The target was a lipocalin-like domain-containing protein from Janthinobacterium, possibly one domain of it: MKKLLLGALAACCSLHASAAPVEDFIGTWKLERTTVPNYVVIKQEGERLVALRYTRNVLTNKITEPRFPASYAHGDVTIAAGETVIEARSVNDVATVTMLAEAYKKISSSTAAPTS

The starting design was a 93-residue minibinder: MSKEELAKRFKERYGITPEVLYDFKRIVQNPEKIRKMIKNFVSITSKEAGWSLDKAVKVLREMLGFYKEQGDVSDENIKEFLKNLEEVKKELQ

Computed backbone of the complex, before any changes:
Amino acid sequence: MKKLLLGALAACCSLHASAAPVEDFIGTWKLERTTVPNYVVIKQEGERLVALRYTRNVLTNKITEPRFPASYAHGDVTIAAGETVIEARSVNDVATVTMLAEAYKKISSSTAAPTS
Amino acid sequence: MSKEELAKRFKERYGITPEVLYDFKRIVQNPEKIRKMIKNFVSITSKEAGWSLDKAVKVLREMLGFYKEQGDVSDENIKEFLKNLEEVKKELQ
């Protein structure tokens, strides 16, 4: 009982190790365990990825949404956020997003601006 | 206790980031914005985290106390903040 199509797919994934596809990263990620609205949106713009960090300030009610260039390779999304360390990477074939060891949960595949 | 350690405890205890804690100081030094800040804080923490009015009021007092201990807010700032906090608390009860 051989699934040549599945075998070929598995071999491609094996060449790049435990890799979530780029589609798994695309969407809206909400910071867990927070009292403040904090989202990372990863989306495709043309041939590039962009990461947006949406935060709503609980004191001023202002939204800040800095944009960062991003790219996908080998199960990781590299986000050029300077000193803000946002890590988007595959762990055991599962896309994960963290910032300073704090986890985000993917709440939607939509890339529209989050509402609170 | 250092500013960094106290800010870390606010994040661990309440999920209040250093960015929010810094904005609190800036707004307390600008009395015209205090009432709106208190209303925003109560409304958003209730919606996002299910906080009661009493919890939101407590956390606002703790943030003020943090900066009072650091000497970063004047007695006038403290007095004005507490006056507005009590007025908004009564308004929202």
């Amino acid at each position: 009982m051989k699934k040549l199509l599945l075998g070929a797919l598995a071999a491609c994934c094996s060449l790049h190790a435990s890799a979530a596809p780029v589609e798994d990263f695309i969407g809206t990620w909400k910071l867990e365990r927070t009292t403040v609205p904090n989202y990372v949106v990863i989306k495709q713009e043309g041939e590039r990825l962009v990461a947006l960090r949406y935060t709503r300030n609980v004191l001023t009610n202002k939204i800040t949404e800095p944009r960062f260039p991003a790219s996908y390779a080998h199960g990781d999304v590299t986000i050029a956020a300077g000193e803000t360390v946002i890590e988007a990477r595959s762990v055991n074939d599962v896309a994960t997003v963290t910032m300073l060891a704090e986890a985000y949960k993917k709440i939607s595949s939509s890339t529209a601006a989050p509402t609170s | 206790m250092s500013k960094e350690e106290l800010a870390k405890r606010f994040k661990e205890r309440y999920g209040i980031t250093p960015e929010v804690l810094y904005d609190f100081k800036r707004i307390v030094q600008n009395p015209e914005k205090i009432r709106k800040m208190i209303k925003n804080f109560v409304s958003i923490t209730s919606k996002e985290a299910g906080w009661s009015l009493d919890k939101a009021v407590k956390v606002l007092r703790e943030m003020l106390g943090f900066y009072k201990e650091q000497g970063d807010v004047s007695d006038e700032n403290i007095k004005e903040f507490l006056k507005n906090l009590e007025e908004v608390k009564k308004e929202l009860q």

The site lay mostly on the target's loops, spanning Leu31 to Val36, Arg53, Arg56 to Asn61, and Met99, Leu100 and Glu102. All structures and binding effects here were computed, and none was tested experimentally. Residues belong to the binder unless I assign them to the target.

We begin with Phe41Leu, in helix 3. The starting design had no reliable placement on the target, so its contacts were unknown. The mutant's predicted grip was looser than before. It could not be placed either, which left the loss unexplained.

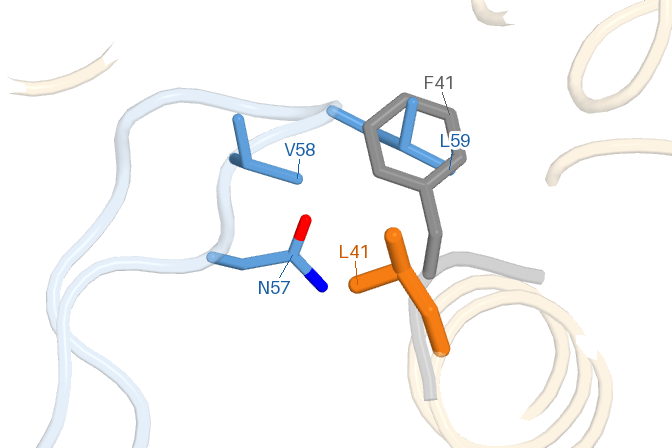
Phe41Leu is shown with target Asn57, Val58 and Leu59, with the old side chain gray, the new one orange and target residues blue. Each close-up shows one of several predicted models, with close polar atoms joined by dashes; the text goes by what most predictions agree on, which may be fewer bonds.

Lys36Glu reversed a charge on the same helix. The computed result was parity with the start, again without a dependable pose, and the start remained the working design.

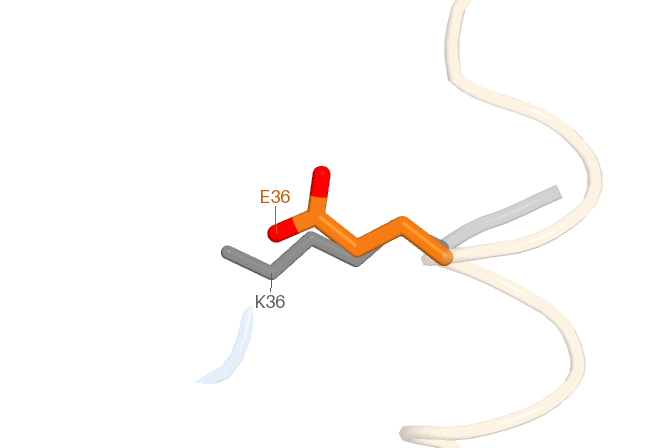
Lys36Glu is shown with no target residue near enough to draw.

Ile27Trp+Asn40Leu+Trp51Leu changed helix 2, helix 3 and a loop, all without known partners. Predicted affinity declined. With the placement still uncertain, no contact could explain why.

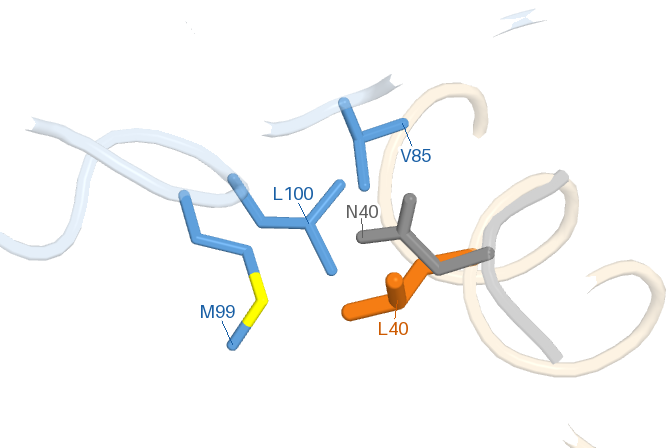
Asn40Leu is shown with target Val85, Met99 and Leu100.

Val20Leu+Ile27Leu exchanged two beta-branched residues of helix 2, their contacts likewise unknown. This mutant was predicted to bind more tightly and became the working design. A credible pose appeared, with Leu20 against target Val58 and Leu59, and Leu27 against that same Leu59. Leucine suits helices and may have fitted this hydrophobic patch better, though neither replacement was tested alone.

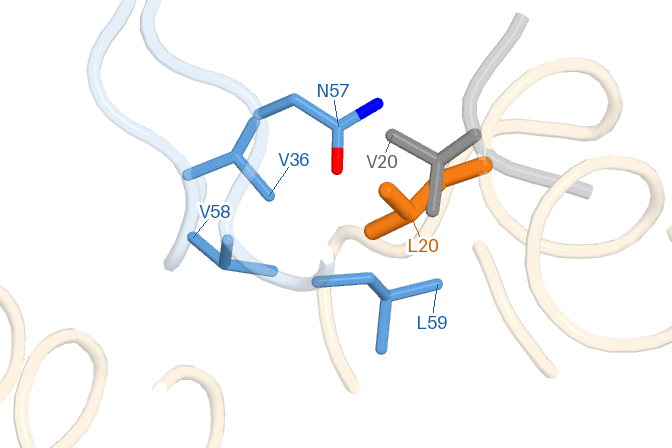
Val20Leu is shown with target Val36, Asn57, Val58 and Leu59.

Asn40Leu replaced a helix 3 residue that lay against target Leu59 and hydrogen-bonded to its backbone. In the prediction it greatly impaired binding, and the pose became uncertain. Leucine is similar in size but has no amide, so the hydrogen bond probably mattered more than added hydrophobic surface.

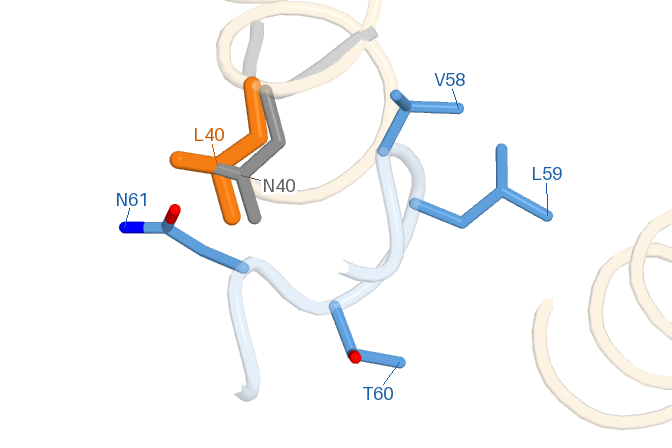
Asn40Leu is shown with target Val58, Leu59, Thr60 and Asn61.

Lys47Leu, further along helix 3, changed a residue that only grazed target Ser116. According to the prediction, it made the binder worse at holding the target. No reliable pose remained, and so faint a contact did not explain the loss.

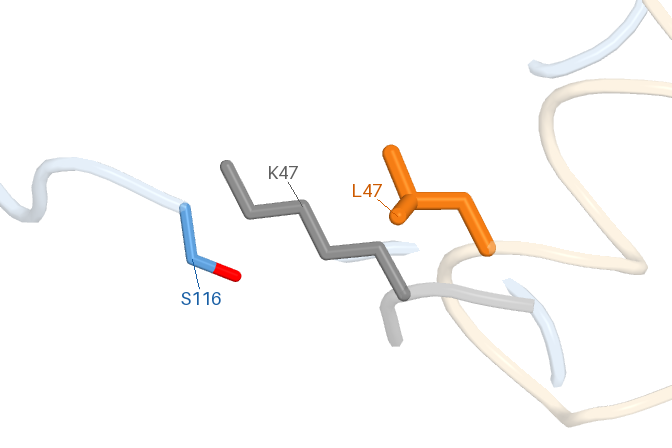
Lys47Leu is shown with target Ser116.

Asn40Ala+Lys68Ala removed the amide at target Leu59, along with a helix 4 lysine that had no steady partner. The modelled grip was far looser, and the placement doubtful. Although the replacements came together, the result agreed with Asn40Leu in suggesting a need for that amide.

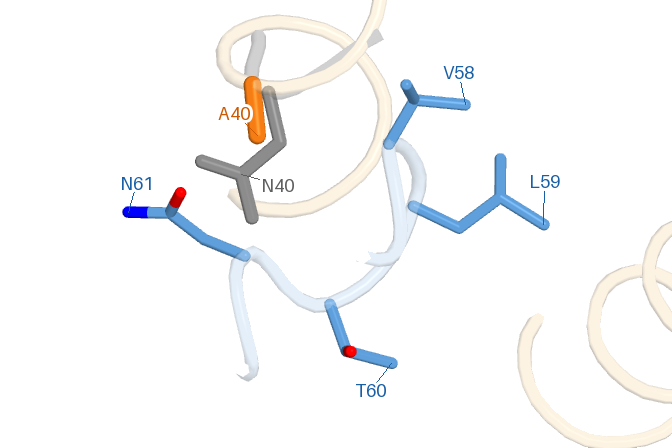
Asn40Ala is shown with target Val58, Leu59, Thr60 and Asn61.

Leu20Asp+Leu27Val+Ile44Asn changed both leucines on the target's Val58 and Leu59 patch, plus a helix 3 isoleucine resting on target Pro37, Arg56, Val58 and Asn61. The result was a large loss in predicted binding, with no trustworthy pose. Burying charged or polar groups against hydrophobic ones is costly, which offered a likely reason.

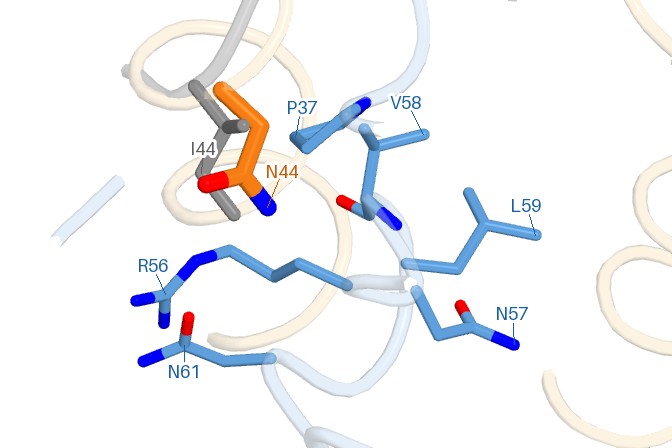
Ile44Asn is shown with target residues including Pro37, Arg56, Val58 and Asn61.

Next came Glu12Arg+Leu20Val+Glu48Lys. Glu12, in helix 1, had no steady partner, and Leu20 covered target Val58 and Leu59. Glu48, in helix 3, had a salt bridge to target Lys30, packing against target Pro37 and a hydrogen bond to target Tyr39. Predicted affinity improved greatly, and this became the working design.

Arg12 still had no steady partner, Val20 kept the same neighbours, and Lys48 lay against target Val36. Elsewhere, Lys11 and Gly15 gained hydrogen bonds to the target backbone at Glu32 and Thr35 respectively, and Pro18 met target Glu102. Tyr14 lost its backbone hydrogen bond to target Thr35, Ala49 its packing there, and Phe24 its packing against target Leu59. The binder seemed to have settled differently on the loops, but no single replacement could take the credit.

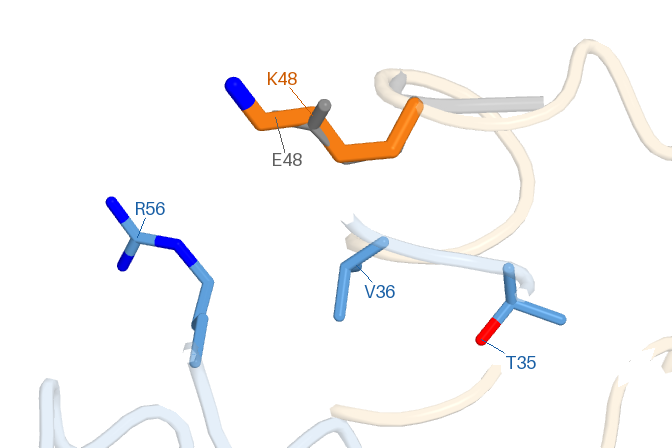
Glu48Lys is shown with target Thr35, Val36 and Arg56.

In Tyr14Gln+Phe41Tyr, the old helix 1 tyrosine merely brushed target Thr35, while Phe41 sat against target Val58 and Leu59 and shared a backbone hydrogen bond with the former. This mutant was expected to bind far more loosely than the working design, and it could not be placed reliably. An added hydroxyl may have been unwelcome on the hydrophobic patch, though Gln14 could also have contributed.

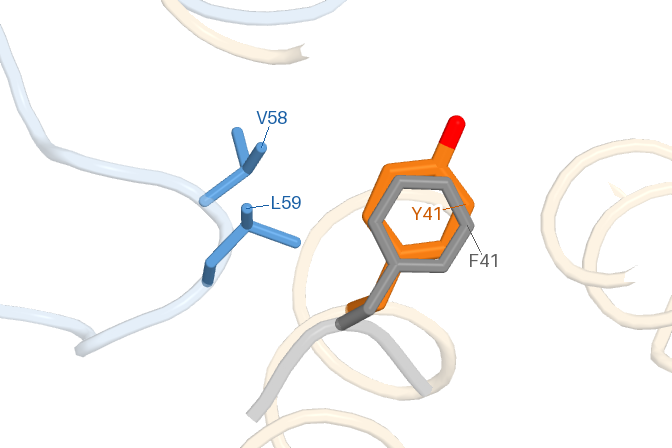
Phe41Tyr is shown with target Val58 and Leu59.

Lys11Ser+Glu19Asp shortened two side chains. Lys11, in helix 1, bonded to the backbone of target Glu32 and formed a salt bridge with target Glu102. Glu19, in helix 2, paired with target Arg53 and leaned on target Met99. The replacements severely impaired computed binding. Ser11 hardly reached target Glu102, and Asp19 kept the salt bridge without the packing. Pro18 also left target Glu102, while Ala49 regained target Thr35. Lost reach was the likely problem.

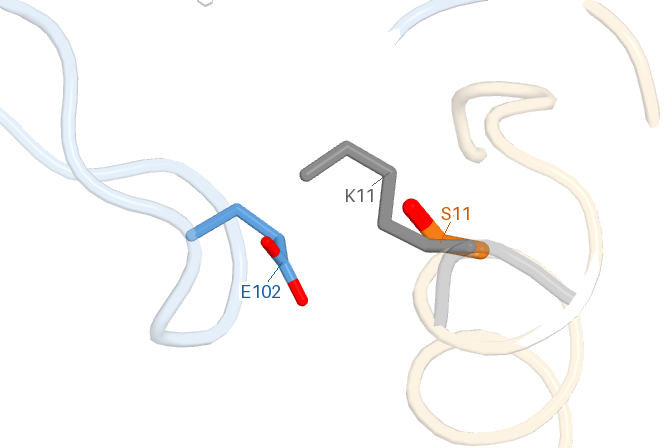
Lys11Ser is shown with target Glu102.

Lys11Asn changed only that lysine, with its links to target Glu32 and Glu102. According to the prediction, the binder became far worse at holding the target. Asn11 bonded to the backbone of target Arg33 instead, suggesting that a short, neutral amide could not stand in for the long, charged side chain.

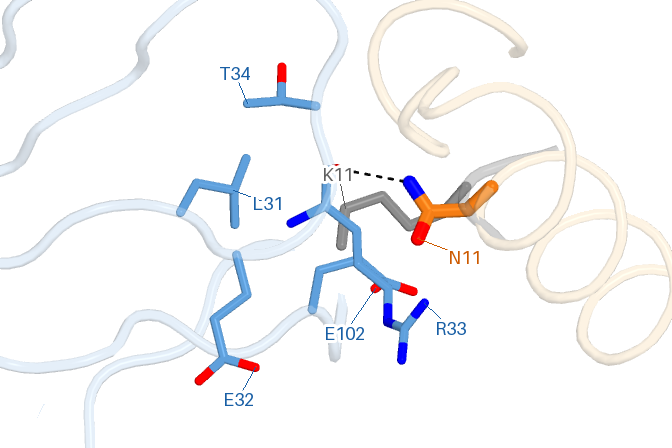
Lys11Asn is shown with target residues including Glu32, Arg33 and Glu102.

Ile16Asn+Leu27Thr+Ile44Tyr altered a loop residue skimming target Thr35, the leucine on target Leu59, and the isoleucine against target Arg56, Val58 and Asn61. The predicted grip was far looser, with no settled pose. Polarity at position 27 or bulk at 44 could have disturbed the packing, but their effects were not separated.

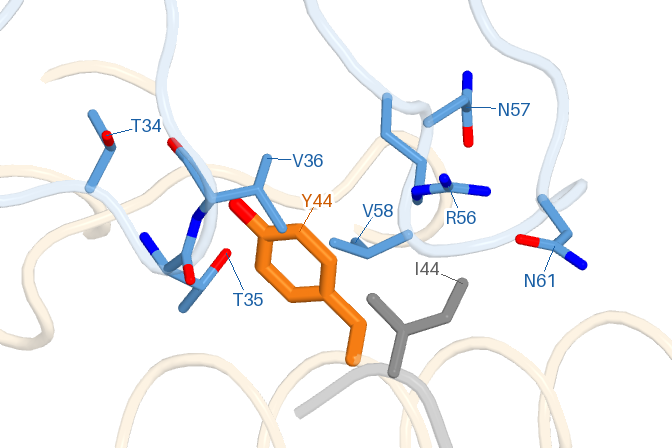
Ile44Tyr is shown with target residues including Arg56, Val58 and Asn61.

Pro18Asn replaced a proline at the start of helix 2 that rested on target Leu100 and Glu102. The result was a gain in predicted binding, and the mutant became the working design. Asn18 stayed against target Glu102, bonded to it through its own backbone, and also bonded to the backbone of target Leu100. Proline has neither a backbone NH nor a polar side chain, so these new hydrogen bonds plausibly explained the gain. Meanwhile, Thr17 met target Thr34, and Lys11 lost its salt bridge.

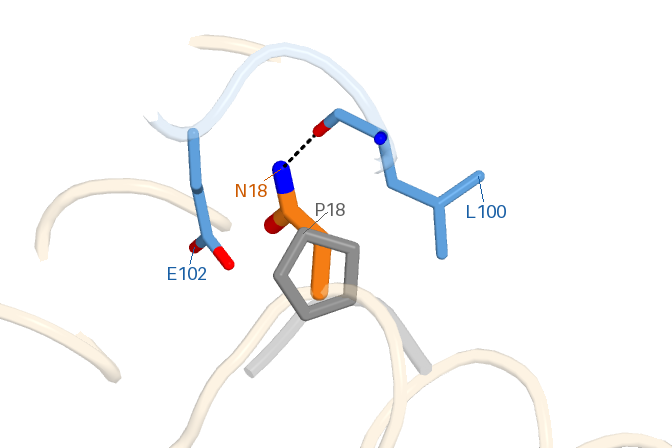
Pro18Asn is shown with target Leu100 and Glu102.

Val20Leu+Phe41Val+Trp51Gln changed two residues covering target Val58 and Leu59, and the loop tryptophan on target Thr35. Computed affinity declined steeply, and the pose was no longer dependable. Leu20 had been accommodated earlier, so losing the two aromatic side chains seemed the likelier cause.

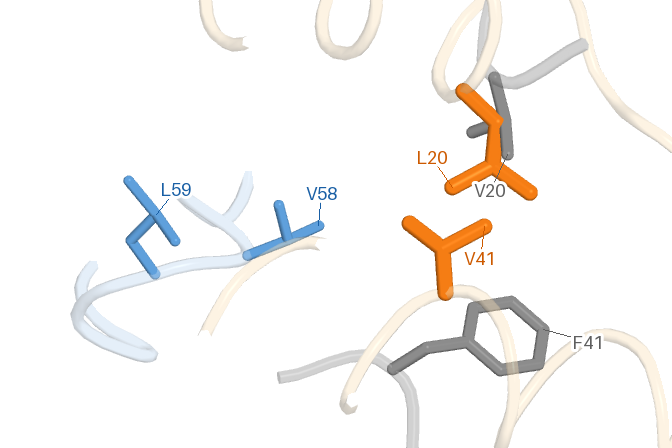
Val20Leu+Phe41Val is shown with target Val58 and Leu59.

Leu27Val+Met37Phe replaced two residues that met target Leu59 from helices 2 and 3. The mutant was predicted to bind far more loosely, and its placement was unclear. Both replacements were hydrophobic, which suggested that shape mattered here too.

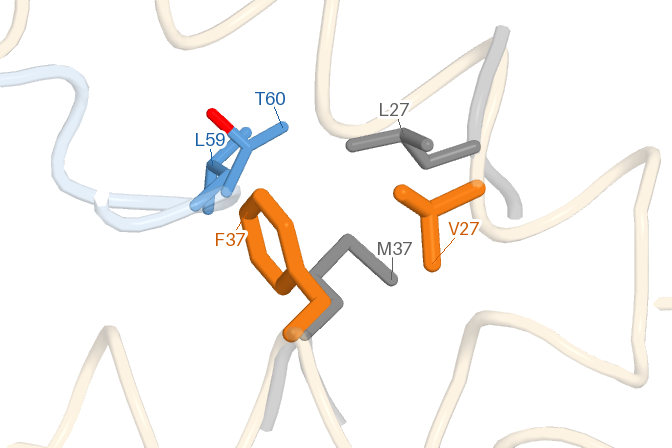
Leu27Val+Met37Phe is shown with target Leu59 and Thr60.

In Lys11Tyr+Asn18Lys+Val20Phe, the old lysine touched target Leu31 and Glu32, the asparagine bonded to target Leu100 and Glu102, and the valine lay on target Val58 and Leu59. The combination greatly impaired modelled binding and left no reliable pose. Lost hydrogen bonds and crowding by larger side chains were both plausible causes.

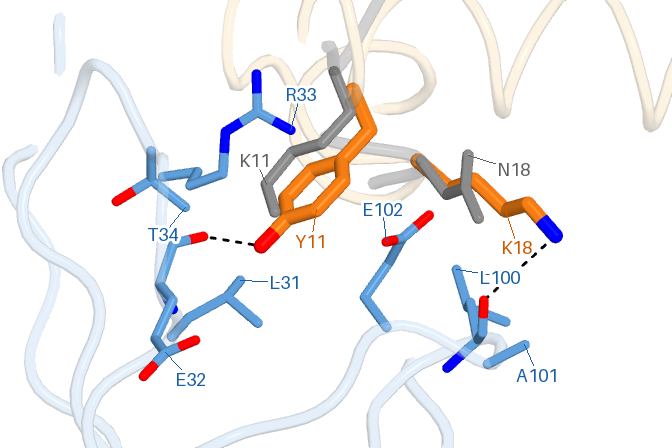
Lys11Tyr+Asn18Lys is shown with target residues including Leu31, Glu32, Leu100 and Glu102.

Phe24Gly removed a helix 2 ring that made only glancing contact with target Leu59. According to the prediction, the binder held the target far less well, and its pose became uncertain. That light contact did not explain so large a loss; glycine may have destabilized the helix or left a cavity in the binder.

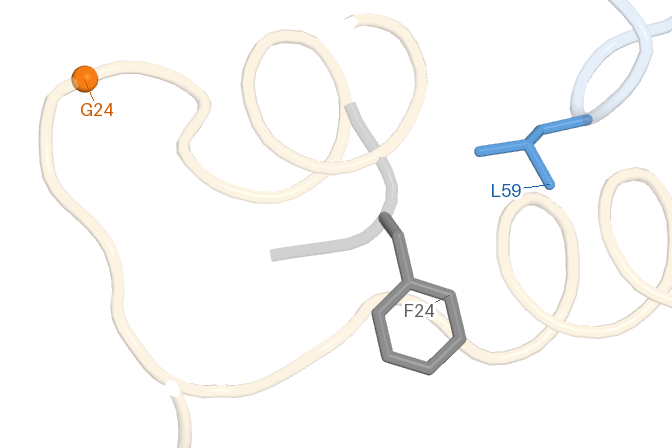
Phe24Gly is shown with target Leu59.

The best design overall was therefore the working design that followed Pro18Asn: MSKEELAKRFKRRYGITNEVLYDFKRLVQNPEKIRKMIKNFVSITSKKAGWSLDKAVKVLREMLGFYKEQGDVSDENIKEFLKNLEEVKKELQ

It differed from the start by Glu12Arg+Pro18Asn+Ile27Leu+Glu48Lys, position 20 having returned to valine. Its predicted binding was far better than the start's, and its interface was modelled with confidence.

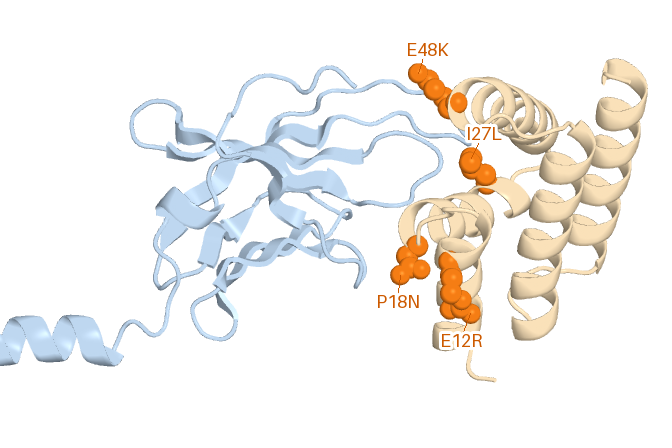
The whole final complex is shown with the target pale blue, the binder pale orange and side chains that differ from the start as orange spheres.

So what did this target want from a binder? The predictions favored a fitted hydrophobic surface around target Val58 and Leu59, built from Val20, Leu27, Met37, Phe41 and Ile44. Around it they favored hydrogen bonds to the target's loop backbones: an amide at position 40 for target Leu59 and Thr60, another at 18 for target Leu100, a long lysine at 11 for target Glu32, and the Gly15 backbone for target Thr35. The best design also paired Glu19 with target Arg53, laid Lys48 on target Val36 despite the like charge of target Arg56 nearby, and set Trp51 on target Thr35, though none of those three was changed alone.

The predictions disfavored removing the amide at 40, shortening Lys11 and putting glycine at 24. They also went against leucine at 47, for unclear reasons, and against combinations that brought polar groups or poorly matched shapes to the hydrophobic patch.